# Side-chain replacements in a minibinder against NrdR

NrdR is a bacterial transcriptional repressor that regulates ribonucleotide reductase genes.

Target sequence: MRCPKCHNQDTKVVDSRDTNDNKETRRRRECEKCTHRFTTFERVETSNFIVIKKNGTREAYDREKVERGIWKACEKRPVTQEQVKHLIDVLEEQWSSLSKEVSSNQIGEDVMDSLKNLDEVAYIRFASVYRQFKDVESFKKELSKLLER

The site combined a largely hydrophobic helical surface (Val121, Ile124, Val136, Phe139, Leu143), charged neighbours such as Arg125, Asp135 and Lys140, and a loop carrying Glu75 and Lys76. A 64-residue minibinder faced it with its second and third helices and the loop between them.

Starting design: MSEVVREIIREARERLEKLKGGREARDRLGASFFMDVVNKYPDLTLKDILEIFSAIEEILKELN

Here is the predicted structure of the unmutated complex.
Amino acid sequence: MRCPKCHNQDTKVVDSRDTNDNKETRRRRECEKCTHRFTTFERVETSNFIVIKKNGTREAYDREKVERGIWKACEKRPVTQEQVKHLIDVLEEQWSSLSKEVSSNQIGEDVMDSLKNLDEVAYIRFASVYRQFKDVESFKKELSKLLER
Amino acid sequence: MSEVVREIIREARERLEKLKGGREARDRLGASFFMDVVNKYPDLTLKDILEIFSAIEEILKELN
Repeated sequence: MRCPKCHNQDTKVVDSRDTNDNKETRRRRECEKCTHRFTTFERVETSNFIVIKKNGTREAYDREKVERGIWKACEKRPVTQEQVKHLIDVLEEQWSSLSKEVSSNQIGEDVMDSLKNLDEVAYIRFASVYRQFKDVESFKKELSKLLER
Repeated sequence: MSEVVREIIREARERLEKLKGGREARDRLGASFFMDVVNKYPDLTLKDILEIFSAIEEILKELN
């Protein structure tokens, strides 16, 4: 593993612990050149399905892209890292079990449904980015879905 | 109502009133303003967000 500070290739593991219900291994690493310490996570690759974008193009599923969007929506919310990781793990199992291809629209809908149950403000923030509403009426429809539950 | 919410609503009214254009332009600005607010102010509660949205709707009704 290459050091993120000095780019030296020789880094060593100084600590390892299982985390996230034994689904991940957290490793503390130290660069042998500059002694910079950093953390890496190892997990089984379980998400090898294709995402079909709204314009019809296809790309491999990228967990990190989905995770970044959720974290942005949860900024300063009372939501833990473990809650977000669990939410994503559940959704990935659903998507990978359905077929080899999943639409980006389905992914967005499923994330919003899960956020609605986790944190209502995070849901609104995610929807504001995902839907890119063009007018107030469209936002009103989305907010009414929240109140119906 | 919090002071932050009042200031946000005041800014919304000013921008919507100053906009040169028709109903469609005002609706777009109202939506874009609301989206910017929910992302710019991560400390807003659900109640705050709903109050701001309702105020923007009311302002648009007055102007349209």

All structures and binding outcomes described here came from computational prediction, not from measurement. Each variant was made from the running best and compared with it. Replacements were always in the binder, and every residue numbered above 64 belongs to the target.

## Val38Glu

Val38Glu ranked far lower than the starting design. In helix 2, the valine had packed against the target's Ile124 and Arg125, with a backbone hydrogen bond to the latter. With glutamate, no reliable binding arrangement emerged, possibly because a carboxylate was poorly suited to this nonpolar contact despite the nearby arginine.

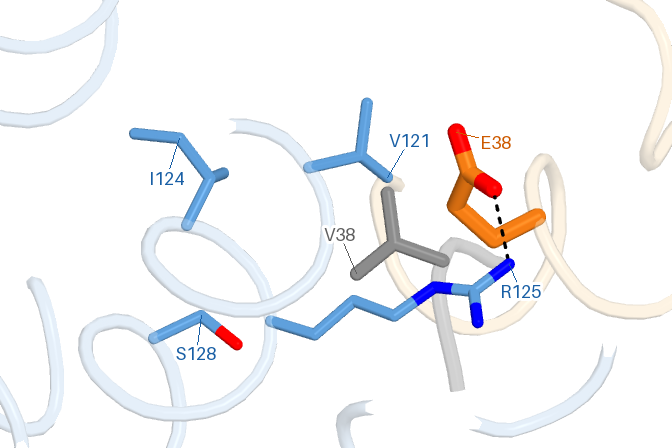
Val38Glu beside target Val121, Ile124, Arg125 and Ser128, with the old side chain gray, the new one orange and target residues blue. These views use one predicted model apiece and draw its polar contacts as dashes; the text follows the consensus of the predictions, so the two can differ.

## Leu44Ala

Leu44Ala, in the binder's loop, came out behind in the prediction. Both leucine and alanine only grazed the target's Arg77 and Val121, so the contacts did not explain the loss. The leucine may have helped support the loop itself.

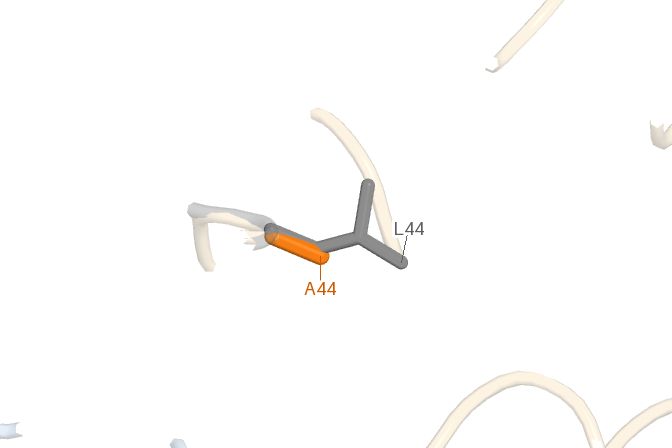
Leu44Ala, with no target residue close enough to be drawn.

## Asn39Gln

The modelled interface improved with Asn39Gln. This helix 2 asparagine had hydrogen-bonded to the target's Ser128. Glutamine kept that bond, added one to the backbone of Arg125 and packed against Val129. Its extra methylene probably let the same amide group reach further. The variant became the running best.

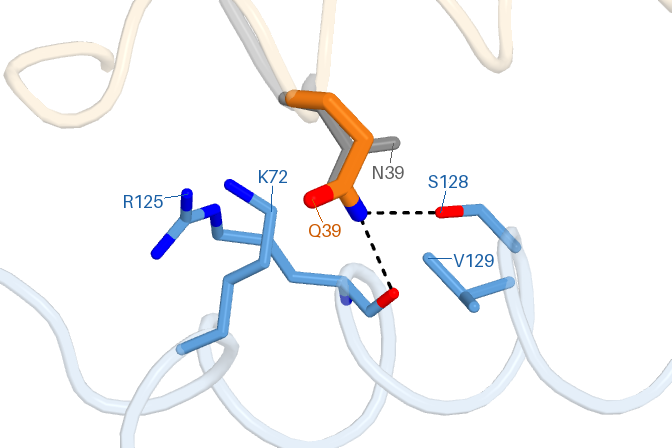
Asn39Gln with target Lys72, Arg125, Ser128 and Val129.

## Pro42Ser and Leu50Arg

Together, Pro42Ser and Leu50Arg were expected to hurt considerably. The loop proline had rested on the target's Glu75 and Lys76, whereas serine kept only Lys76. In helix 3, arginine reached the target's Leu147, where leucine had had no consistent partner. Binder Asp43 lost its packing and salt bridge with Lys76, and Gln39's bonding to Arg125 shifted. A looser loop or a charge beside a hydrophobic surface could have been responsible, but the two effects could not be separated.

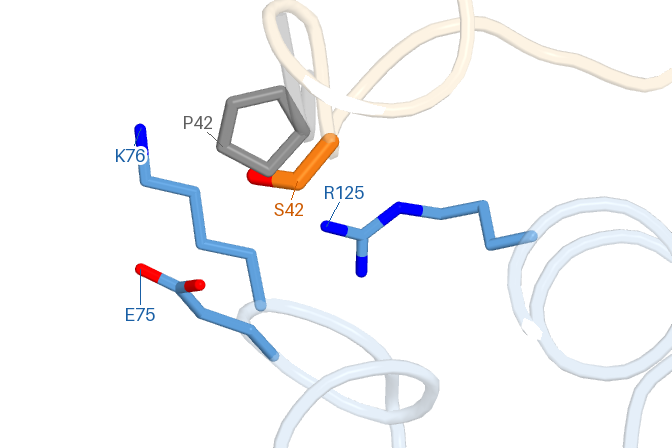
Pro42Ser with target Glu75, Lys76 and Arg125.

## Arg28Tyr

Arg28Tyr ranked lower than the running best. The helix 2 arginine had only brushed the target's Lys134, while tyrosine packed against it. The added contact brought no predicted benefit, and the cause of the decline was unclear.

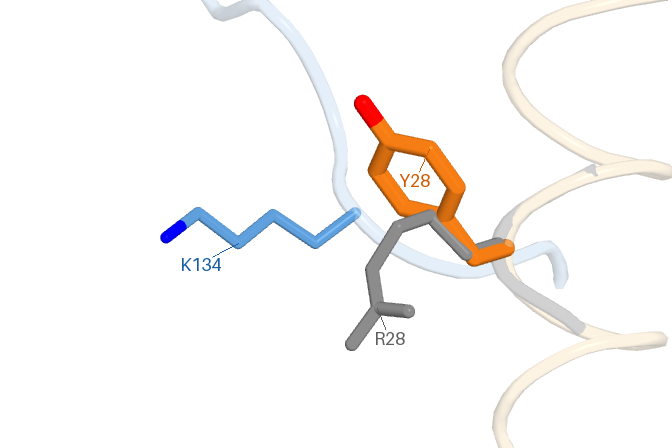
Arg28Tyr with target Lys134.

## Leu50Glu

With Leu50Glu, the modelled interface deteriorated sharply. Glutamate touched the target's Leu147, where leucine had made no lasting contact, but binder Asp43 stopped packing on Lys76 and binder Phe53 left Phe139. Both charges tried here had now appeared in much poorer variants, suggesting that this hydrophobic neighbourhood preferred an uncharged side chain.

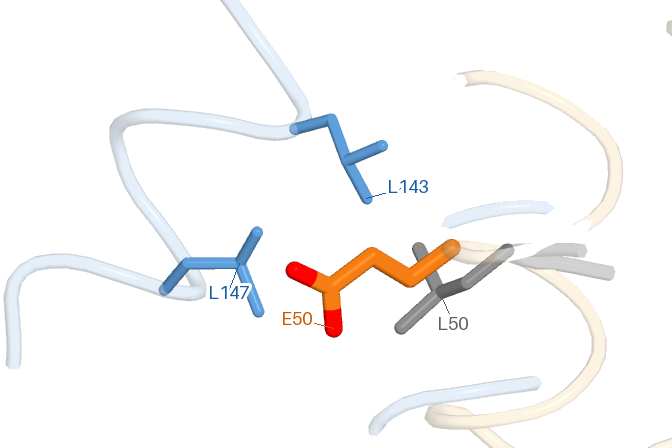
Leu50Glu with target Leu143 and Leu147.

## Phe34Met

Phe34Met came out ahead in the prediction and was carried forward. Both side chains packed from helix 2 against the target's Phe139, but flexible methionine may have let the helix settle differently. Binder Asp27 now touched the similarly charged Asp135, and Gln39 gained a backbone hydrogen bond to Arg125. Meanwhile, Ala31 lost contact with Val136, Gln39 with Val129 and Pro42 with Glu75. These mixed changes offered no single explanation for the gain.

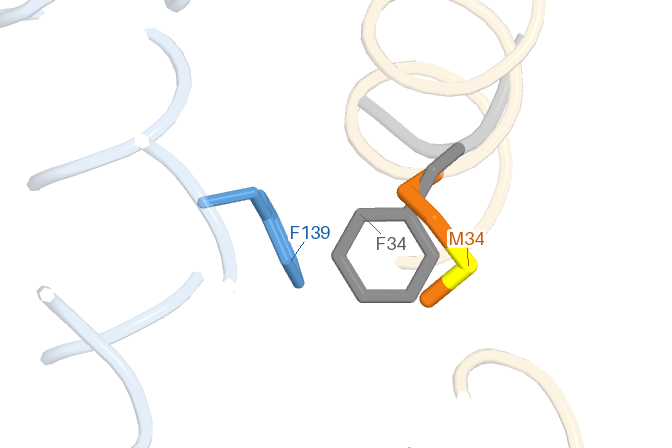
Phe34Met with target Phe139.

## Pro42Lys

Pro42Lys ranked about level with the running best and was not kept. Proline had packed on the target's Lys76 and made a backbone hydrogen bond to Arg77. Lysine gave up that bond but packed on both Glu75 and Lys76, forming a salt bridge with Glu75. Binder Asp27 moved off Asp135, and Gln39 lost its backbone bond to Arg125. Gains and losses apparently balanced.

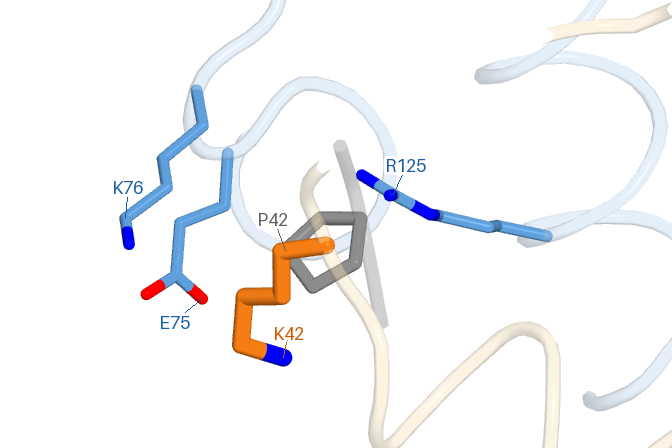
Pro42Lys with target Glu75, Lys76 and Arg125.

## Met35Leu

Met35Leu fell far behind in the prediction. From helix 2, methionine had contacted the target's Ser128, Gln132, Phe133 and Phe139. Leucine lost Gln132 and retained the others. Although similarly hydrophobic, its shorter, branched shape probably fitted this spot less well.

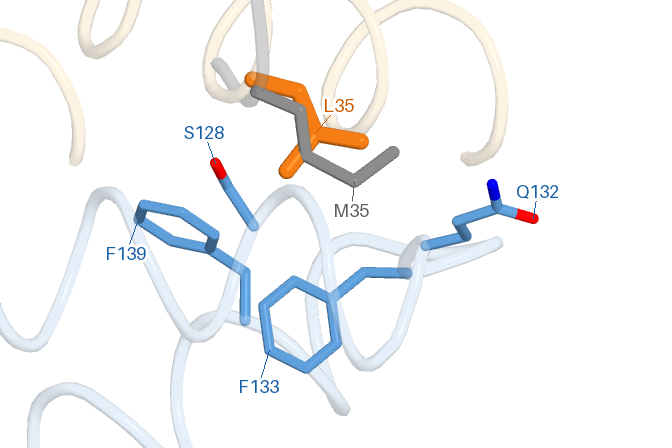
Met35Leu with target Ser128, Gln132, Phe133 and Phe139.

## Glu57Asp

Glu57Asp was expected to hurt badly. The helix 3 glutamate had both packed against the target's Lys140 and formed a salt bridge with it. Aspartate kept the bridge, lost the packing and lay close to the negative Glu137. Binder Leu50 also lost a contact it had by then made with Leu143, and Asp27 no longer crowded Asp135's charge. Glutamate's length seemed to matter for reaching the lysine while avoiding repulsion.

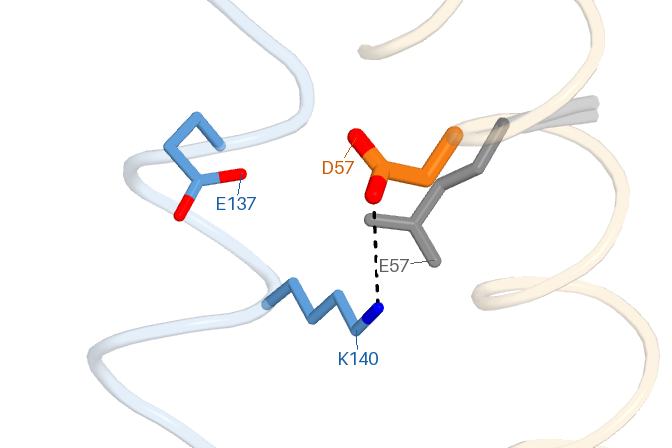
Glu57Asp with target Glu137 and Lys140.

## Ala31Gly and Gln39Ile

The modelled interface deteriorated markedly under Ala31Gly with Gln39Ile. Alanine had packed on the target's Asp135, while glycine only skimmed that region. Isoleucine kept the backbone bond to Arg125 and touched Val129, but could not make glutamine's side-chain hydrogen bonds to Arg125 and Ser128. Among other shifts, binder Met35 left Phe133, and Val38 and Ile49 reached Phe139. Lost polar bonds or glycine's tendency to weaken helices could each have contributed.

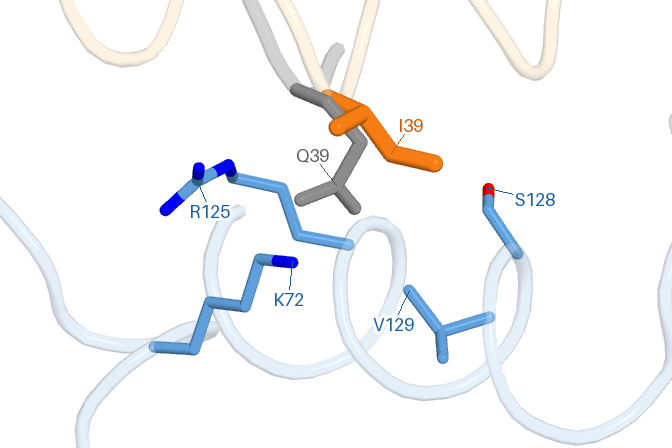
Gln39Ile with target Lys72, Arg125, Ser128 and Val129.

## Leu46Gln

Leu46Gln ranked much lower. This helix 3 leucine had lightly touched the target's Glu120, Val121, Ile124 and Leu146. Glutamine's contacts were equally light, with Leu147 in place of Ile124. So small a shift hardly explained the drop, though a polar amide may have been costly in these mostly nonpolar surroundings.

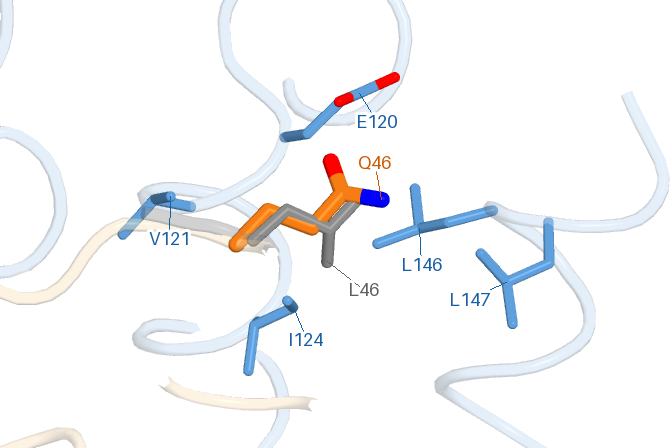
Leu46Gln with target Glu120, Val121, Ile124, Leu146 and Leu147.

## Val38Ile and Phe53Tyr

The pairing of Val38Ile and Phe53Tyr came out far behind in the prediction. Isoleucine stayed on the target's Arg125 but exchanged Ile124 for Phe139. In helix 3, tyrosine kept phenylalanine's partners: Val136, Phe139, Lys140 and Leu143. Binder Asp27 left Asp135, and Gln39 lost its backbone bond to Arg125. Extra bulk at 38 or a hydroxyl in the hydrophobic patch might have been at fault, but neither was tested alone.

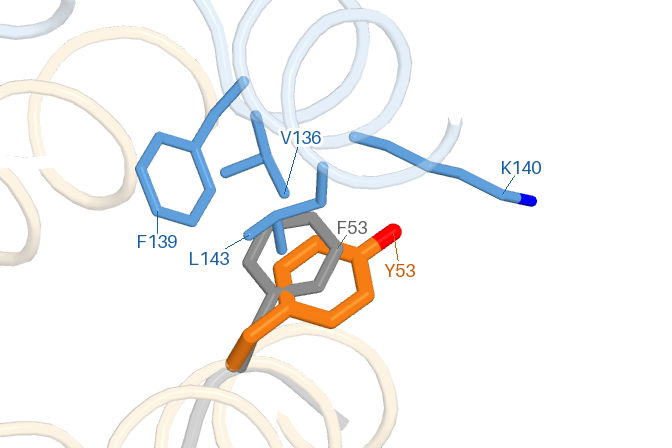
Phe53Tyr with target Val136, Phe139, Lys140 and Leu143.

## Asp27Val

Asp27Val was expected to hurt severely. The helix 2 aspartate had sat against the target's Asp135, and valine removed that pairing of like charges, yet the complex could no longer be modelled with confidence. A nonpolar, beta-branched residue may have suited neither the helix nor this polar edge of the site.

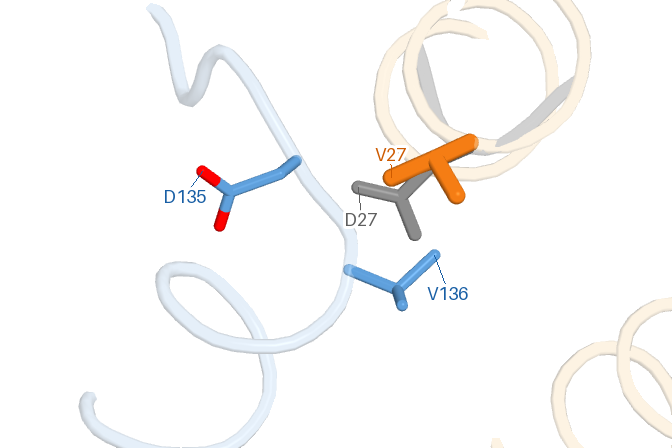
Asp27Val laid onto the earlier design's pose, with target Asp135 and Val136.

## Met35Leu and Val38Ala

Combining Met35Leu with Val38Ala ranked far lower and yielded no dependable pose. Methionine had spanned the target's Ser128, Gln132, Phe133 and Phe139, and valine had covered Ile124 and Arg125. Met35Leu alone had already been very damaging but had retained a pose, so shrinking residue 38 plausibly removed further support.

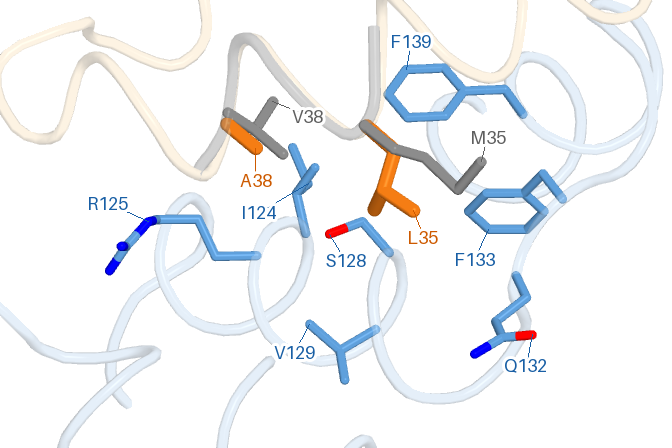
Met35Leu and Val38Ala laid onto the earlier design's pose, with target Ile124, Arg125, Ser128, Val129, Gln132, Phe133 and Phe139.

## Leu46His

Leu46His made the modelled interface deteriorate greatly. Histidine packed against and hydrogen-bonded to the target's Glu120, replacing leucine's light contacts with Glu120, Val121, Ile124 and Leu146. Taken with the glutamine result, this suggested that hydrophobic character mattered more here than a new hydrogen bond.

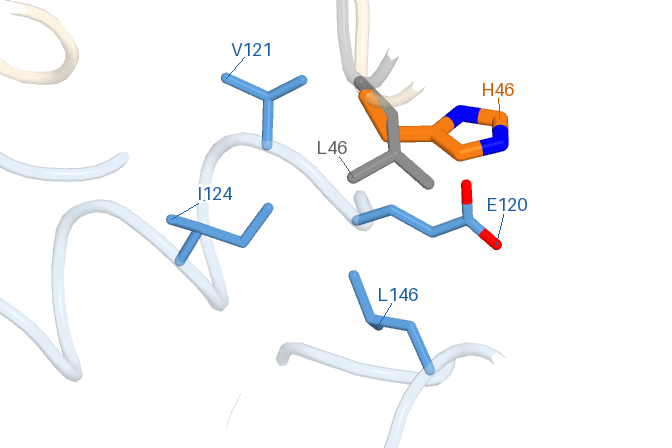
Leu46His with target Glu120, Val121, Ile124 and Leu146.

## Ile56Val

Ile56Val left the prediction essentially unchanged and was not retained. Neither side chain at this helix 3 position contacted the target consistently, though binder Leu50 picked up Leu147. Losing a methyl group away from the interface appeared to be tolerated.

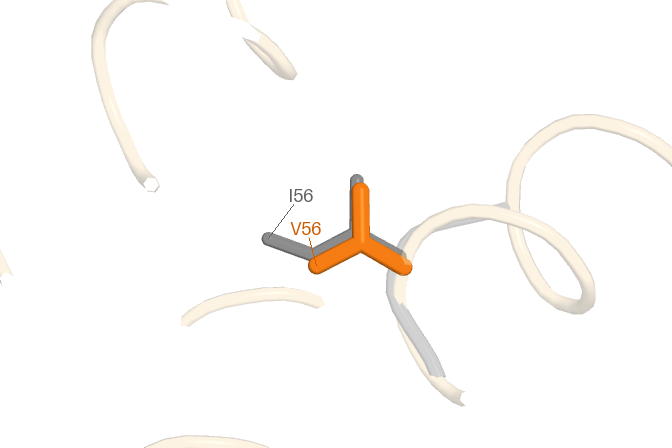
Ile56Val, with no target residue near enough to be shown.

## Asp27Ser and Pro42Lys

Asp27Ser with Pro42Lys was expected to help, and both replacements entered the running best. Serine ended the like-charge contact with the target's Asp135 and hydrogen-bonded to the Val136 backbone through both its side chain and its own backbone. Lysine traded proline's bond to Arg77 for packing and a salt bridge with Glu75, staying on Lys76 but approaching the positive Arg125. Binder Asp43 regained its salt bridge with Lys76, while Met35 left Phe139, Val38 left Ile124 and Gln39 lost its backbone bond to Arg125. Since Pro42Lys alone had been neutral, the gain probably came from serine or from the combination.

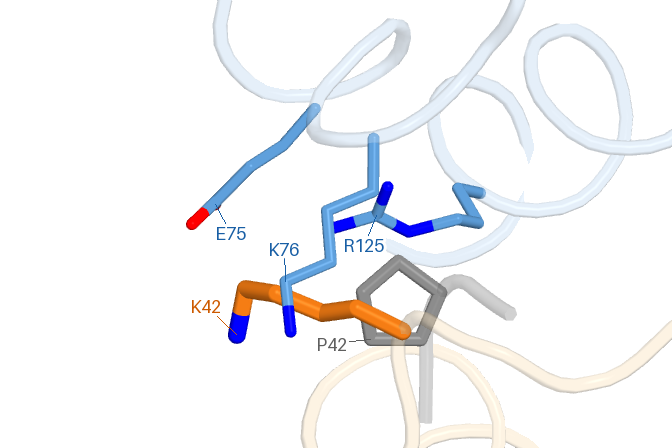
Pro42Lys with target Glu75, Lys76 and Arg125.

## Ser27Lys

Ser27Lys came out behind in the prediction. Lysine preserved the backbone-to-backbone bond with the target's Val136, packed on Val136 and Glu137, and formed a salt bridge with Glu137. It lacked serine's side-chain bond to the Val136 backbone, which may have been worth more than the new charge pair.

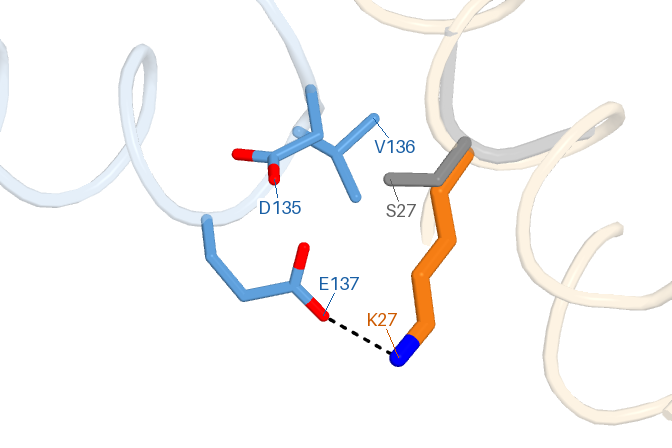
Ser27Lys with target Asp135, Val136 and Glu137.

## The resulting design

The overall best carried Asp27Ser, Phe34Met, Asn39Gln and Pro42Lys. It ranked far higher than the starting design, and its interface was predicted with confidence.

Final sequence: MSEVVREIIREARERLEKLKGGREARSRLGASFMMDVVQKYKDLTLKDILEIFSAIEEILKELN

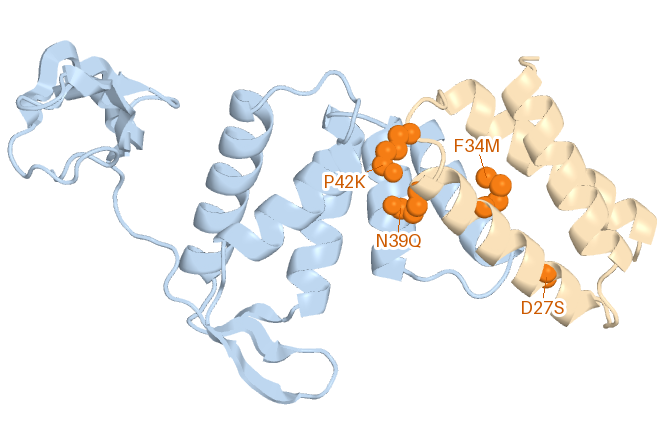
The final complex, with the target pale blue, the binder pale orange and side chains that differ from the start as orange spheres.

## What this target wants from a binder

The predictions favored a closely fitted hydrophobic centre. On binder helix 2, that meant methionine at 34 against the target's Phe139, methionine at 35 against Ser128, Gln132 and Phe133, and valine at 38 against Arg125. On helix 3, Phe53 lay against Val136, Phe139, Lys140 and Leu143, with leucine preferred at 46 and 50. Binder Ile49 and Leu60 extended this surface but were never varied.

Around that centre, the predictions favored polar side chains of suitable length: a small hydroxyl at 27 for the target's Val136 backbone, glutamine at 39 for the Arg125 backbone, and glutamate at 57 for Lys140. In the binder's loop, Asp43 paired with Lys76, and position 42 accepted proline or lysine.

They disfavored charge at 38 or 50, polar residues at 46, valine or lysine at 27, tyrosine at 28, and shorter side chains at 35, 44 and 57. An added salt bridge or hydrogen bond did not reliably raise predicted binding, and even conservative replacements were costly when they altered a side chain's reach at the interface.